Q: The target is a thioredoxin family protein from Bacillaceae: MIELQPKQWTEFTKQHGVHYVYFYTPLCGTCQLATKMLKVVGEALDVNIFSCNLNFIPEKARQYEIESVPCLTIWRDGTIIEKIYAFHSVQHLYEIIKRYE

The starting binder is a nanobody, numbered sequentially along its chain: QVQLQESGGGLVQAGGSLRLSCAASGSISSGDPMGWYRQAPGKEREFVAGIRSDGRTKYADSVKGRFTISRDNAKNTVYLQMNSLKPEDTAVYYCAVQEVLRPGPGGGVIILGVYWGQGTQVTVSS

Structure prediction before any mutation:
């Protein structure tokens, strides 16, 4: 999983294709499990999942209407096409991401 | 409106110890997580340690076993005991309070905002 720094955001949003951004904060209790699940899924599908600490960019939470953490977002050509708040299981997340691969 | 005041920074030799304090004042909920971040010259700010109101803690791998975070909920004060300090620990240390609301969608946490302190310099000489 690759941490997305605030200064990288502009270039990130210009990328073509499908990409995945996981929003979290370090002290979010449910984020601990969510992070572990996404690491497993990313390795299983050989997919890069970017992680983003919202404490550094609260304005993105408002701009993209990220209601809570943890949140997995799926992007296509710089636009969010899906937001996932309910992680459920590794299998659930695997099947969601696989649909876009 | 939350104000954070850090103290306890300074110059120390490698292997030494420092204790940082951060007092929060203003409209802070006792349930809001508190913690420490740091920023070394030329680097991005990074998470160091955090503590929830229930006492559960989290540490960055680089400080685990050397740093201990604690909290006095009655005083809204968080402490960072830093032992076995190394030159790479040299940074400005920032206190943070995360204003949250529960529950959020999916059973998560709504992030209302984050408040940062002014920072306190820690310098570890070799």
């Amino acid at each position: 999983m690759i941490e997305l720094q605030p200064k990288q955001w502009t270039e990130f949003t210009k990328q073509h294709g499908v990409h995945y951004v996981y929003f979290y904060t370090p002290l979010c209790g449910t984020c601990q499990l969510a992070t572990k699940m996404l690491k497993v899924v990313g390795e299983a599908l050989d997919v890069n999942i970017f992680s983003c600490n919202l404490n550094f960019i609260p304005e993105k939470a408002r701009q993209y209407e990220i209601e809570s953490v943890p949140c997995l977002t799926i992007w296509r050509d710089g636009t969010i096409i899906e937001k996932i708040y309910a992680f459920h299981s590794v299998q659930h997340l695997y099947e969601i991401i696989k649909r876009y691969e | 409106q939350v104000q954070l005041q850090e103290s306890g920074g300074g110059l120390v030799q490698a292997g030494g110890s420092l204790r940082l304090s951060c007092a929060a004042s203003g409209s802070i909920s006792s349930g809001d997580p508190m913690g420490w971040y740091r920023q070394a010259p030329g680097k991005e700010r990074e998470f160091v340690a955090g503590i929830r109101s229930d006492g559960r803690t989290k540490y960055a791998d680089s400080v685990k076993g050397r740093f201990t975070i604690s909290r006095d909920n009655a005083k809204n004060t968080v402490y960072l005991q830093m032992n076995s300090l190394k030159p790479e620990d040299t940074a400005v240390y920032y206190c943070a309070v995360q204003e949250v609301l529960r529950p959020g969608p999916g059973g998560g946490v709504i992030i209302l905002g984050v408040y940062w302190g002014q920072g306190t310099q820690v310098t570890v000489s070799s």

All structures and binding outcomes here are computed predictions, with no measurements behind them.

The first candidate carries G104L and G106P. Do they raise, lower or preserve predicted binding?

A: They lower it sharply. In the starting binder, these CDR3 glycines lie at the edge of contact, G104 by target S68 and G106 by target Y85 and A86. After mutation, the binder has no reliable placement on the target. The loop may need glycine's small size or backbone freedom, but the two effects cannot be separated here. The starting binder remains the parent sequence.

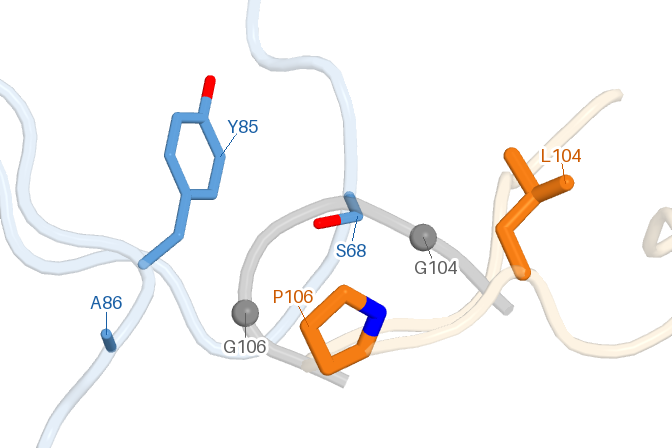
G104L and G106P laid onto the earlier pose, with old side chains gray, new ones orange, and target S68, Y85 and A86 blue. In every panel, a dashed line is a polar contact in that particular model; the description keeps to bonds found in a majority of the models.

Q: True or false: with R52F, the binder is predicted to bind less well than the parent sequence.

A: False; it is predicted to bind better. In CDR2, arginine only grazes target L27 and G29, whereas phenylalanine packs against L27, C28 and G29. An aromatic ring plausibly suits this nonpolar patch better than a charged group. Binder Q98 also gains packing with target L27, while binder E44 loses its packing with target K7. R52F joins the parent sequence.

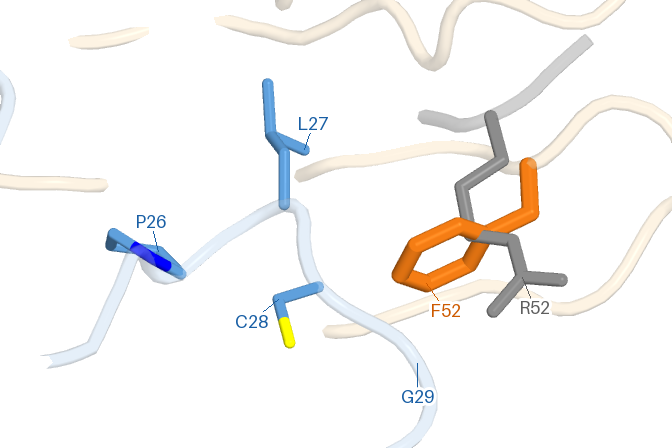
R52F beside target P26, L27, C28 and G29.

Q: Does G104S strengthen predicted binding?

A: No, predicted binding gets much weaker. The glycine lightly touches target S68, and with serine no dependable bound arrangement emerges. Since even a small side chain is costly, the loop probably needs a backbone shape that glycine adopts most easily. G104 stays.

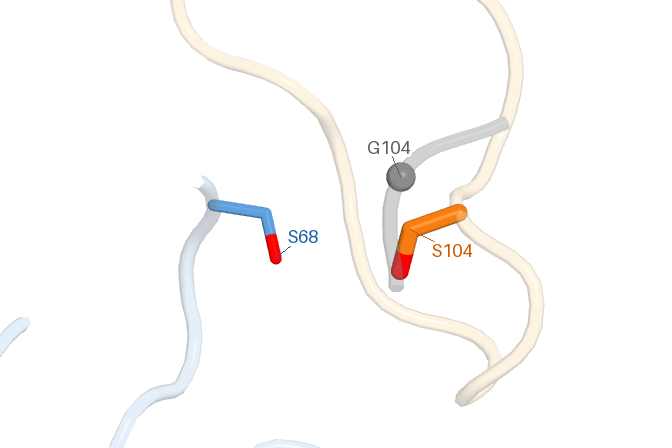
G104S beside target S68.

Q: Briefly: V109K and predicted binding?

A: It impairs it greatly. Valine in CDR3 rests against target C28 and forms a backbone-to-backbone hydrogen bond with target V69. Lysine loses both and merely skims target E67 and S68, while binder I111 loses its packing with target T25. The long, charged side chain seems to unseat this stretch of loop, and the mutation is dropped.

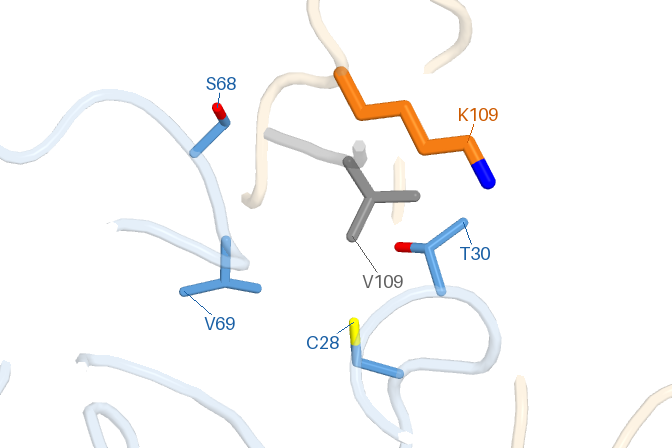
V109K with target C28, T30, S68 and V69.

Q: Indicate whether G108S with V109I raises, lowers or preserves modelled binding.

A: The pair lowers it. Binder G108 lies loosely by target T30, V69 and P70, whereas serine hydrogen-bonds to target S68. Isoleucine keeps the backbone bond to target V69 but lacks valine's packing with C28. Binder P105 loses its backbone bond to target S68 and its packing with Y85, and binder Y37 loses its bond to target N55. The new hydrogen bond may come at the expense of the loop's fit. Neither mutation is kept.

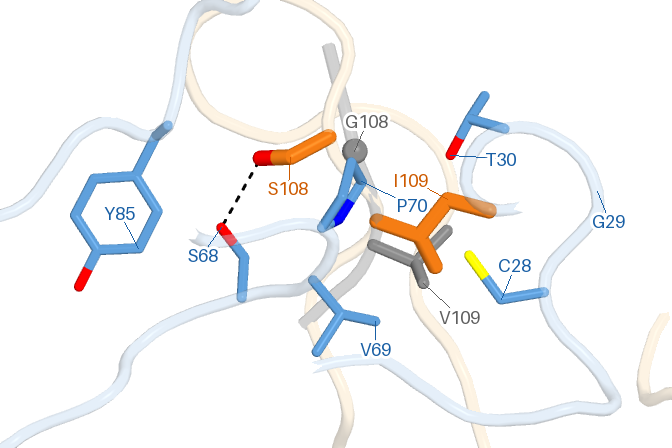
G108S and V109I with target C28, G29, T30, S68, V69, P70 and Y85.

Q: True or false: with I51L and Q98Y, expected binding falls below that of the parent sequence.

A: True, expected binding is far weaker. Binder I51 only brushes target L27, but Q98 in CDR3 hydrogen-bonds to target T25 and N55 and packs against T25 and L27. The candidate cannot be placed with confidence. Tyrosine may be too bulky for glutamine's polar niche, though I51L could contribute. Both are discarded.

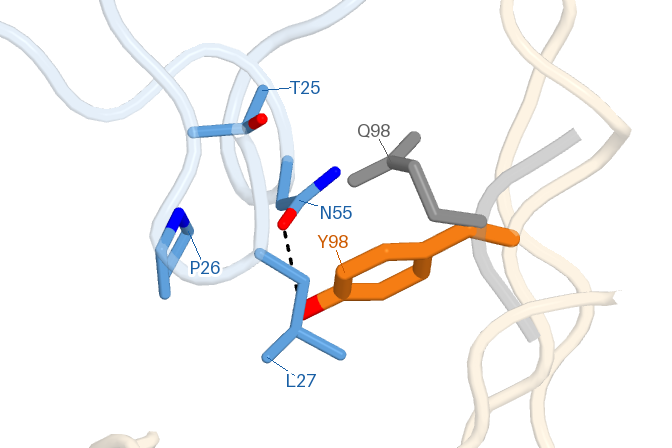
Q98Y with target T25, P26, L27 and N55.

Q: Do G50L and R56S together strengthen predicted binding?

A: No, it gets much weaker. Both CDR2 residues start with marginal contacts, G50 to target L27 and R56 to target G29, and the mutated binder finds no convincing position. Leucine might crowd a spot where glycine fits, but neither mutation is tested alone. The parent sequence is unchanged.

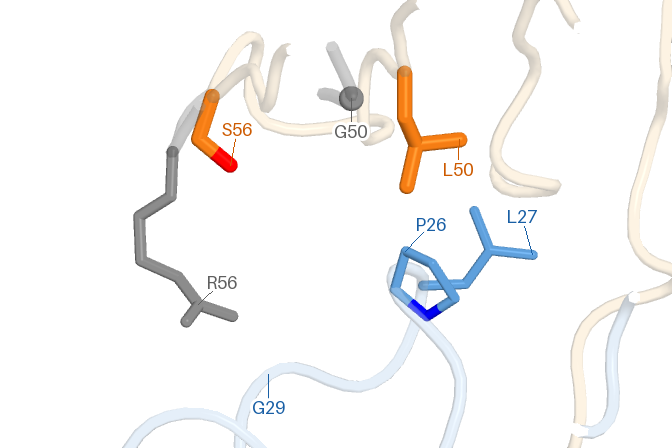
G50L and R56S with target P26, L27 and G29.

Q: Briefly: I51F and modelled binding?

A: It impairs it. Either side chain at this CDR2 position hardly reaches target L27, and binder K58 gains packing with target Q32. The contacts do not explain the decline. I51 stays.

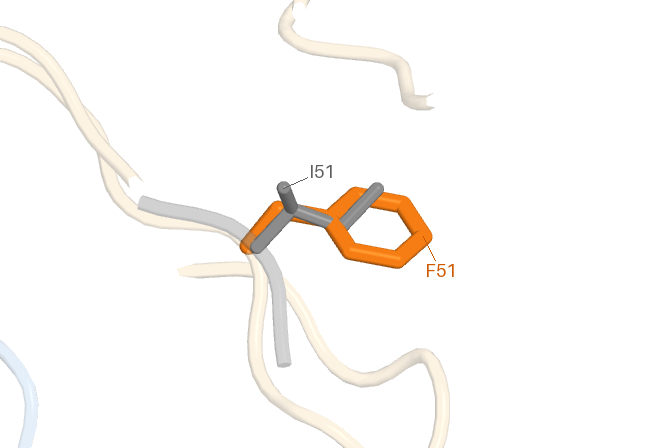
I51F, with no target residue near enough to be drawn.

Q: Does A96V raise, lower or preserve predicted binding?

A: It raises it greatly. At the base of CDR3, alanine and valine both make only glancing contact with target L27, so the benefit looks indirect. Binder Y37 gains a hydrogen bond to target N53 and packing with N55, and binder Q98 gains a bond to the backbone of target L27. Packing is lost between binder F47 and target L27, and between binder I111 and target T25. The larger valine may settle its neighbours into better positions. A96V joins the parent sequence.

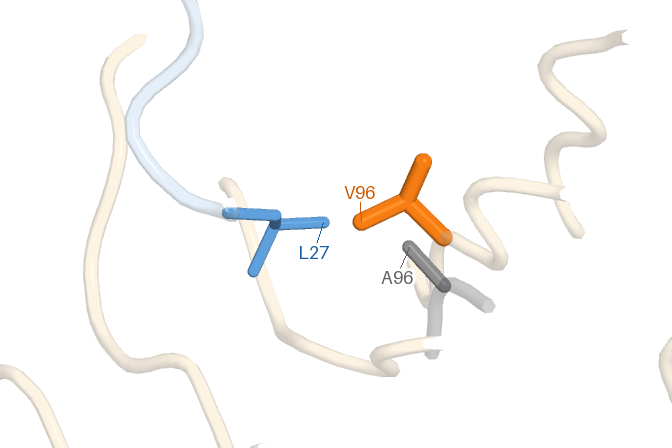
A96V beside target L27.

Q: True or false: with M34F and L112Y, the binder is expected to bind less well than the parent sequence.

A: True, expected binding drops. Position 34 in CDR1 just grazes target L27 before and after, and position 112 in CDR3 has no lasting target contact either way. The interface offers no clear reason, and neither mutation is kept.

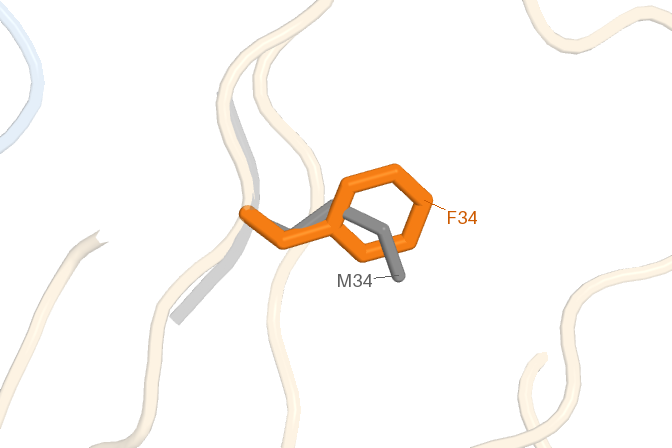
M34F, with no target residue within drawing range.

Q: Do F52R and I111P strengthen computed binding?

A: No, it gets far weaker. Restoring arginine reduces the packing against target L27, C28 and G29 to faint contact with L27 and G29. Proline in CDR3 keeps isoleucine's contact with target V69 but loses L54. Binder Q98 also lets go of target T25, and binder Y37 stops packing against target N55. New packing by binder F47 and P105 does not compensate. Both mutations remove nonpolar contact, which probably matters, and both are dropped.

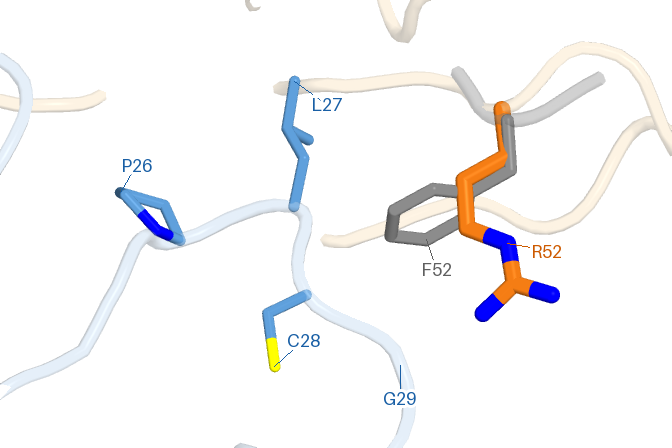
F52R with target P26, L27, C28 and G29.

Q: Briefly: V109Y and predicted binding?

A: Essentially no effect. Tyrosine retains valine's backbone bond to target V69, and adds packing against target C28 and G29 and a hydrogen bond to the G29 backbone. Taken with the lysine result, this suggests that preserving the backbone pairing matters more than adding side-chain contacts. V109 stays.

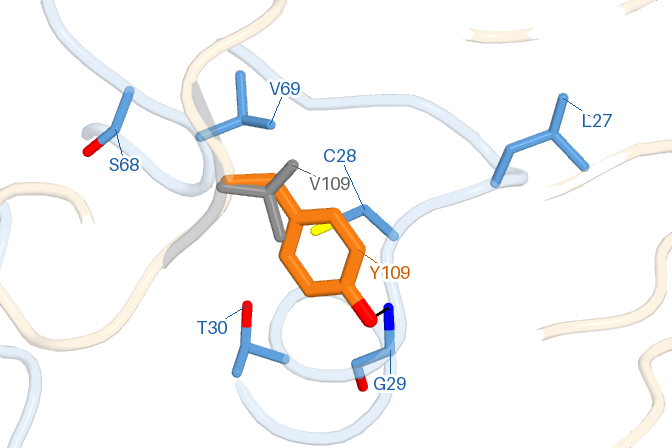
V109Y with target L27, C28, G29, T30, S68 and V69.

Q: Indicate whether P33L raises, lowers or preserves expected binding.

A: It lowers it. Both proline and leucine at this CDR1 position lie against target L27, and binder F47 regains packing there too. The contacts leave the loss unexplained, though proline's rigid ring may help shape the loop. P33 is retained.

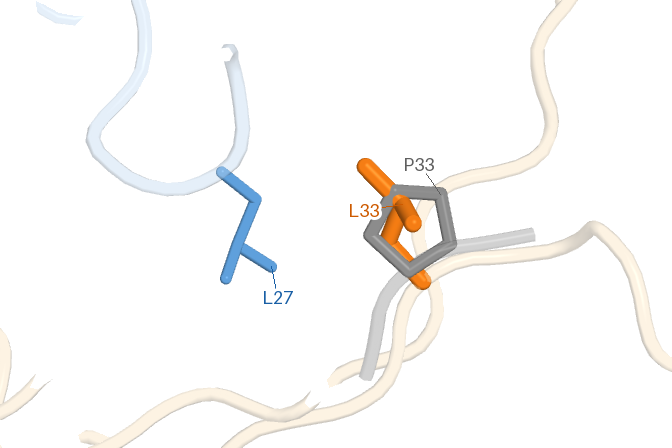
P33L beside target L27.

Q: True or false: with V114N, modelled binding falls short of the parent sequence's.

A: True, modelled binding is weaker. Valine in CDR3 packs against target N55 and P58. Asparagine still lies against N55 and hydrogen-bonds to it and to the target backbone at L54 and N55, but gives up P58. Binder F52 and V96 gain packing with target Q32 and L27, respectively. The new bonds may not repay the lost nonpolar contact and the cost of stripping water from an amide. V114 stays.

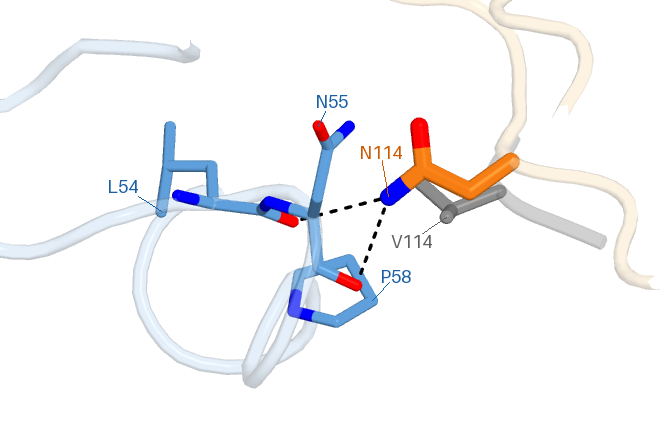
V114N with target L54, N55 and P58.

Q: Does P33V strengthen predicted binding?

A: No, it gets weaker. Valine, like proline, packs against target L27. Binder K58 gains a bond to the backbone of target P26, while binder I111 loses packing with target L54. With both leucine and valine falling short, proline's backbone constraint seems more useful than hydrophobicity alone. The mutation is dropped.

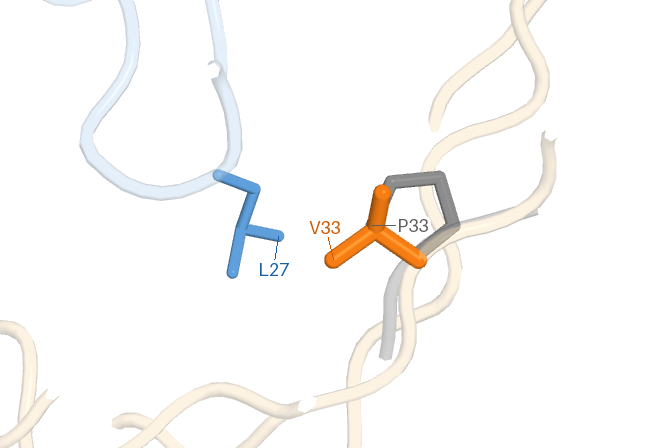
P33V beside target L27.

Q: Briefly: F52I plus Q98E, and predicted binding?

A: The pair improves it. Isoleucine keeps phenylalanine's packing with target L27 but not with C28 or G29. Glutamate keeps glutamine's hydrogen bonds to target T25 and N55 and its packing with T25 and L27, losing the bond to the L27 backbone. Elsewhere, binder F47 regains target L27, and binder K58 and W116 gain bonds to the target backbone at P26 and N55, respectively. A carboxylate may accept stronger hydrogen bonds, or the smaller isoleucine may allow closer seating; neither mutation can be credited alone. Both join the parent sequence.

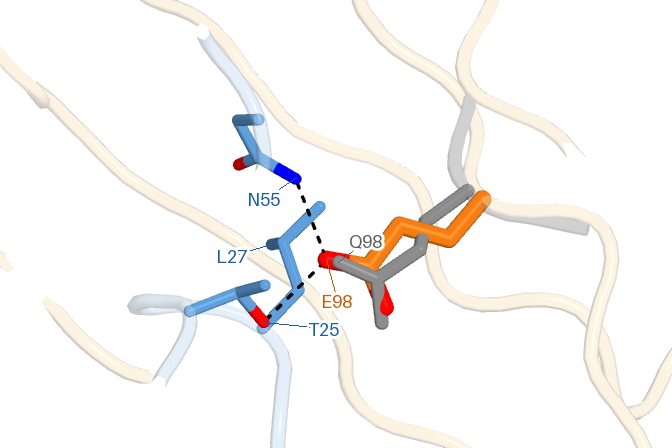
Q98E with target T25, L27 and N55.

Q: Does G108E raise, lower or preserve computed binding?

A: It lowers it sharply. Glycine sits lightly against target T30, S68, V69 and P70. Glutamate presses against S68, and binder G107 gains a backbone bond to target T30, but binder P105 loses its hold on target E67, S68 and Y85. As in the candidate containing G108S, a side chain here appears to displace the loop tip. G108 stays.

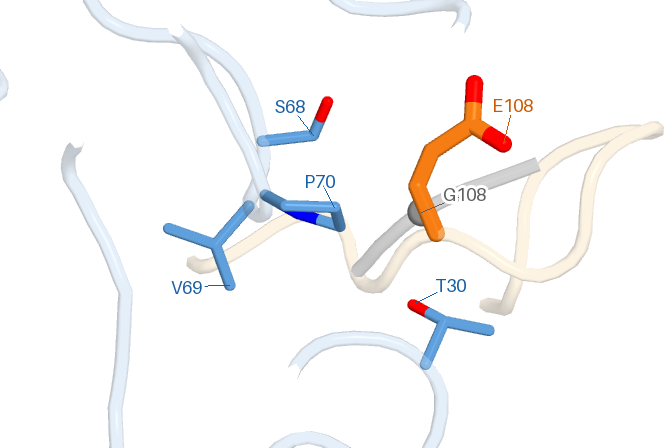
G108E with target T30, S68, V69 and P70.

Q: Which design is best overall?

A: The one carrying R52I, A96V and Q98E relative to the start. It is predicted to bind far better than the starting binder, with a confidently modelled interface. Its sequence is: QVQLQESGGGLVQAGGSLRLSCAASGSISSGDPMGWYRQAPGKEREFVAGIISDGRTKYADSVKGRFTISRDNAKNTVYLQMNSLKPEDTAVYYCVVEEVLRPGPGGGVIILGVYWGQGTQVTVSS

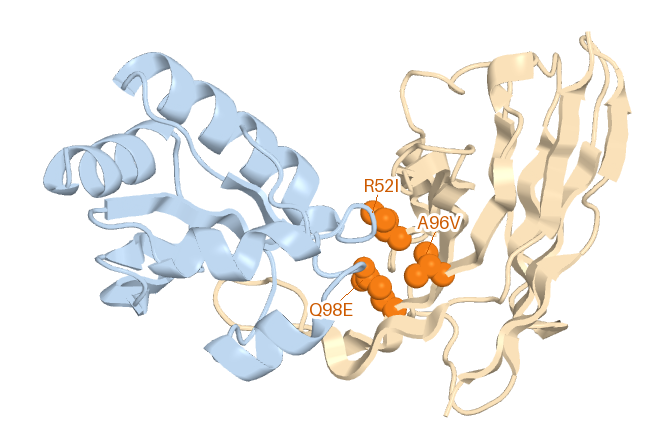
The whole final complex, with the target pale blue, the binder pale orange and side chains that differ from the start as orange spheres.

Q: What does this target want from a binder?

A: The predictions favor nonpolar side chains around target L27, supplied by binder P33, F47 and isoleucine or phenylalanine at 52, with valine nearby at 96. They favor a hydrogen-bonding side chain at 98 facing target T25 and N55, with glutamate doing best when paired with I52. Binder Y37, R45 and W116 cover the region around target N55 and F56, while binder K58 bonds to the target backbone at P26 and C28.

In CDR3, they favor keeping P105 against target E67, S68 and Y85, the backbone of 109 paired with target V69, and nonpolar I111 and V114 against target L54, V69 and P58. They disfavor side chains at binder G104 or G108, lysine at 109, arginine at 52, phenylalanine at 51, asparagine at 114, and leucine or valine in place of P33. Extra contacts alone do not ensure better predicted binding, especially when existing ones are given up.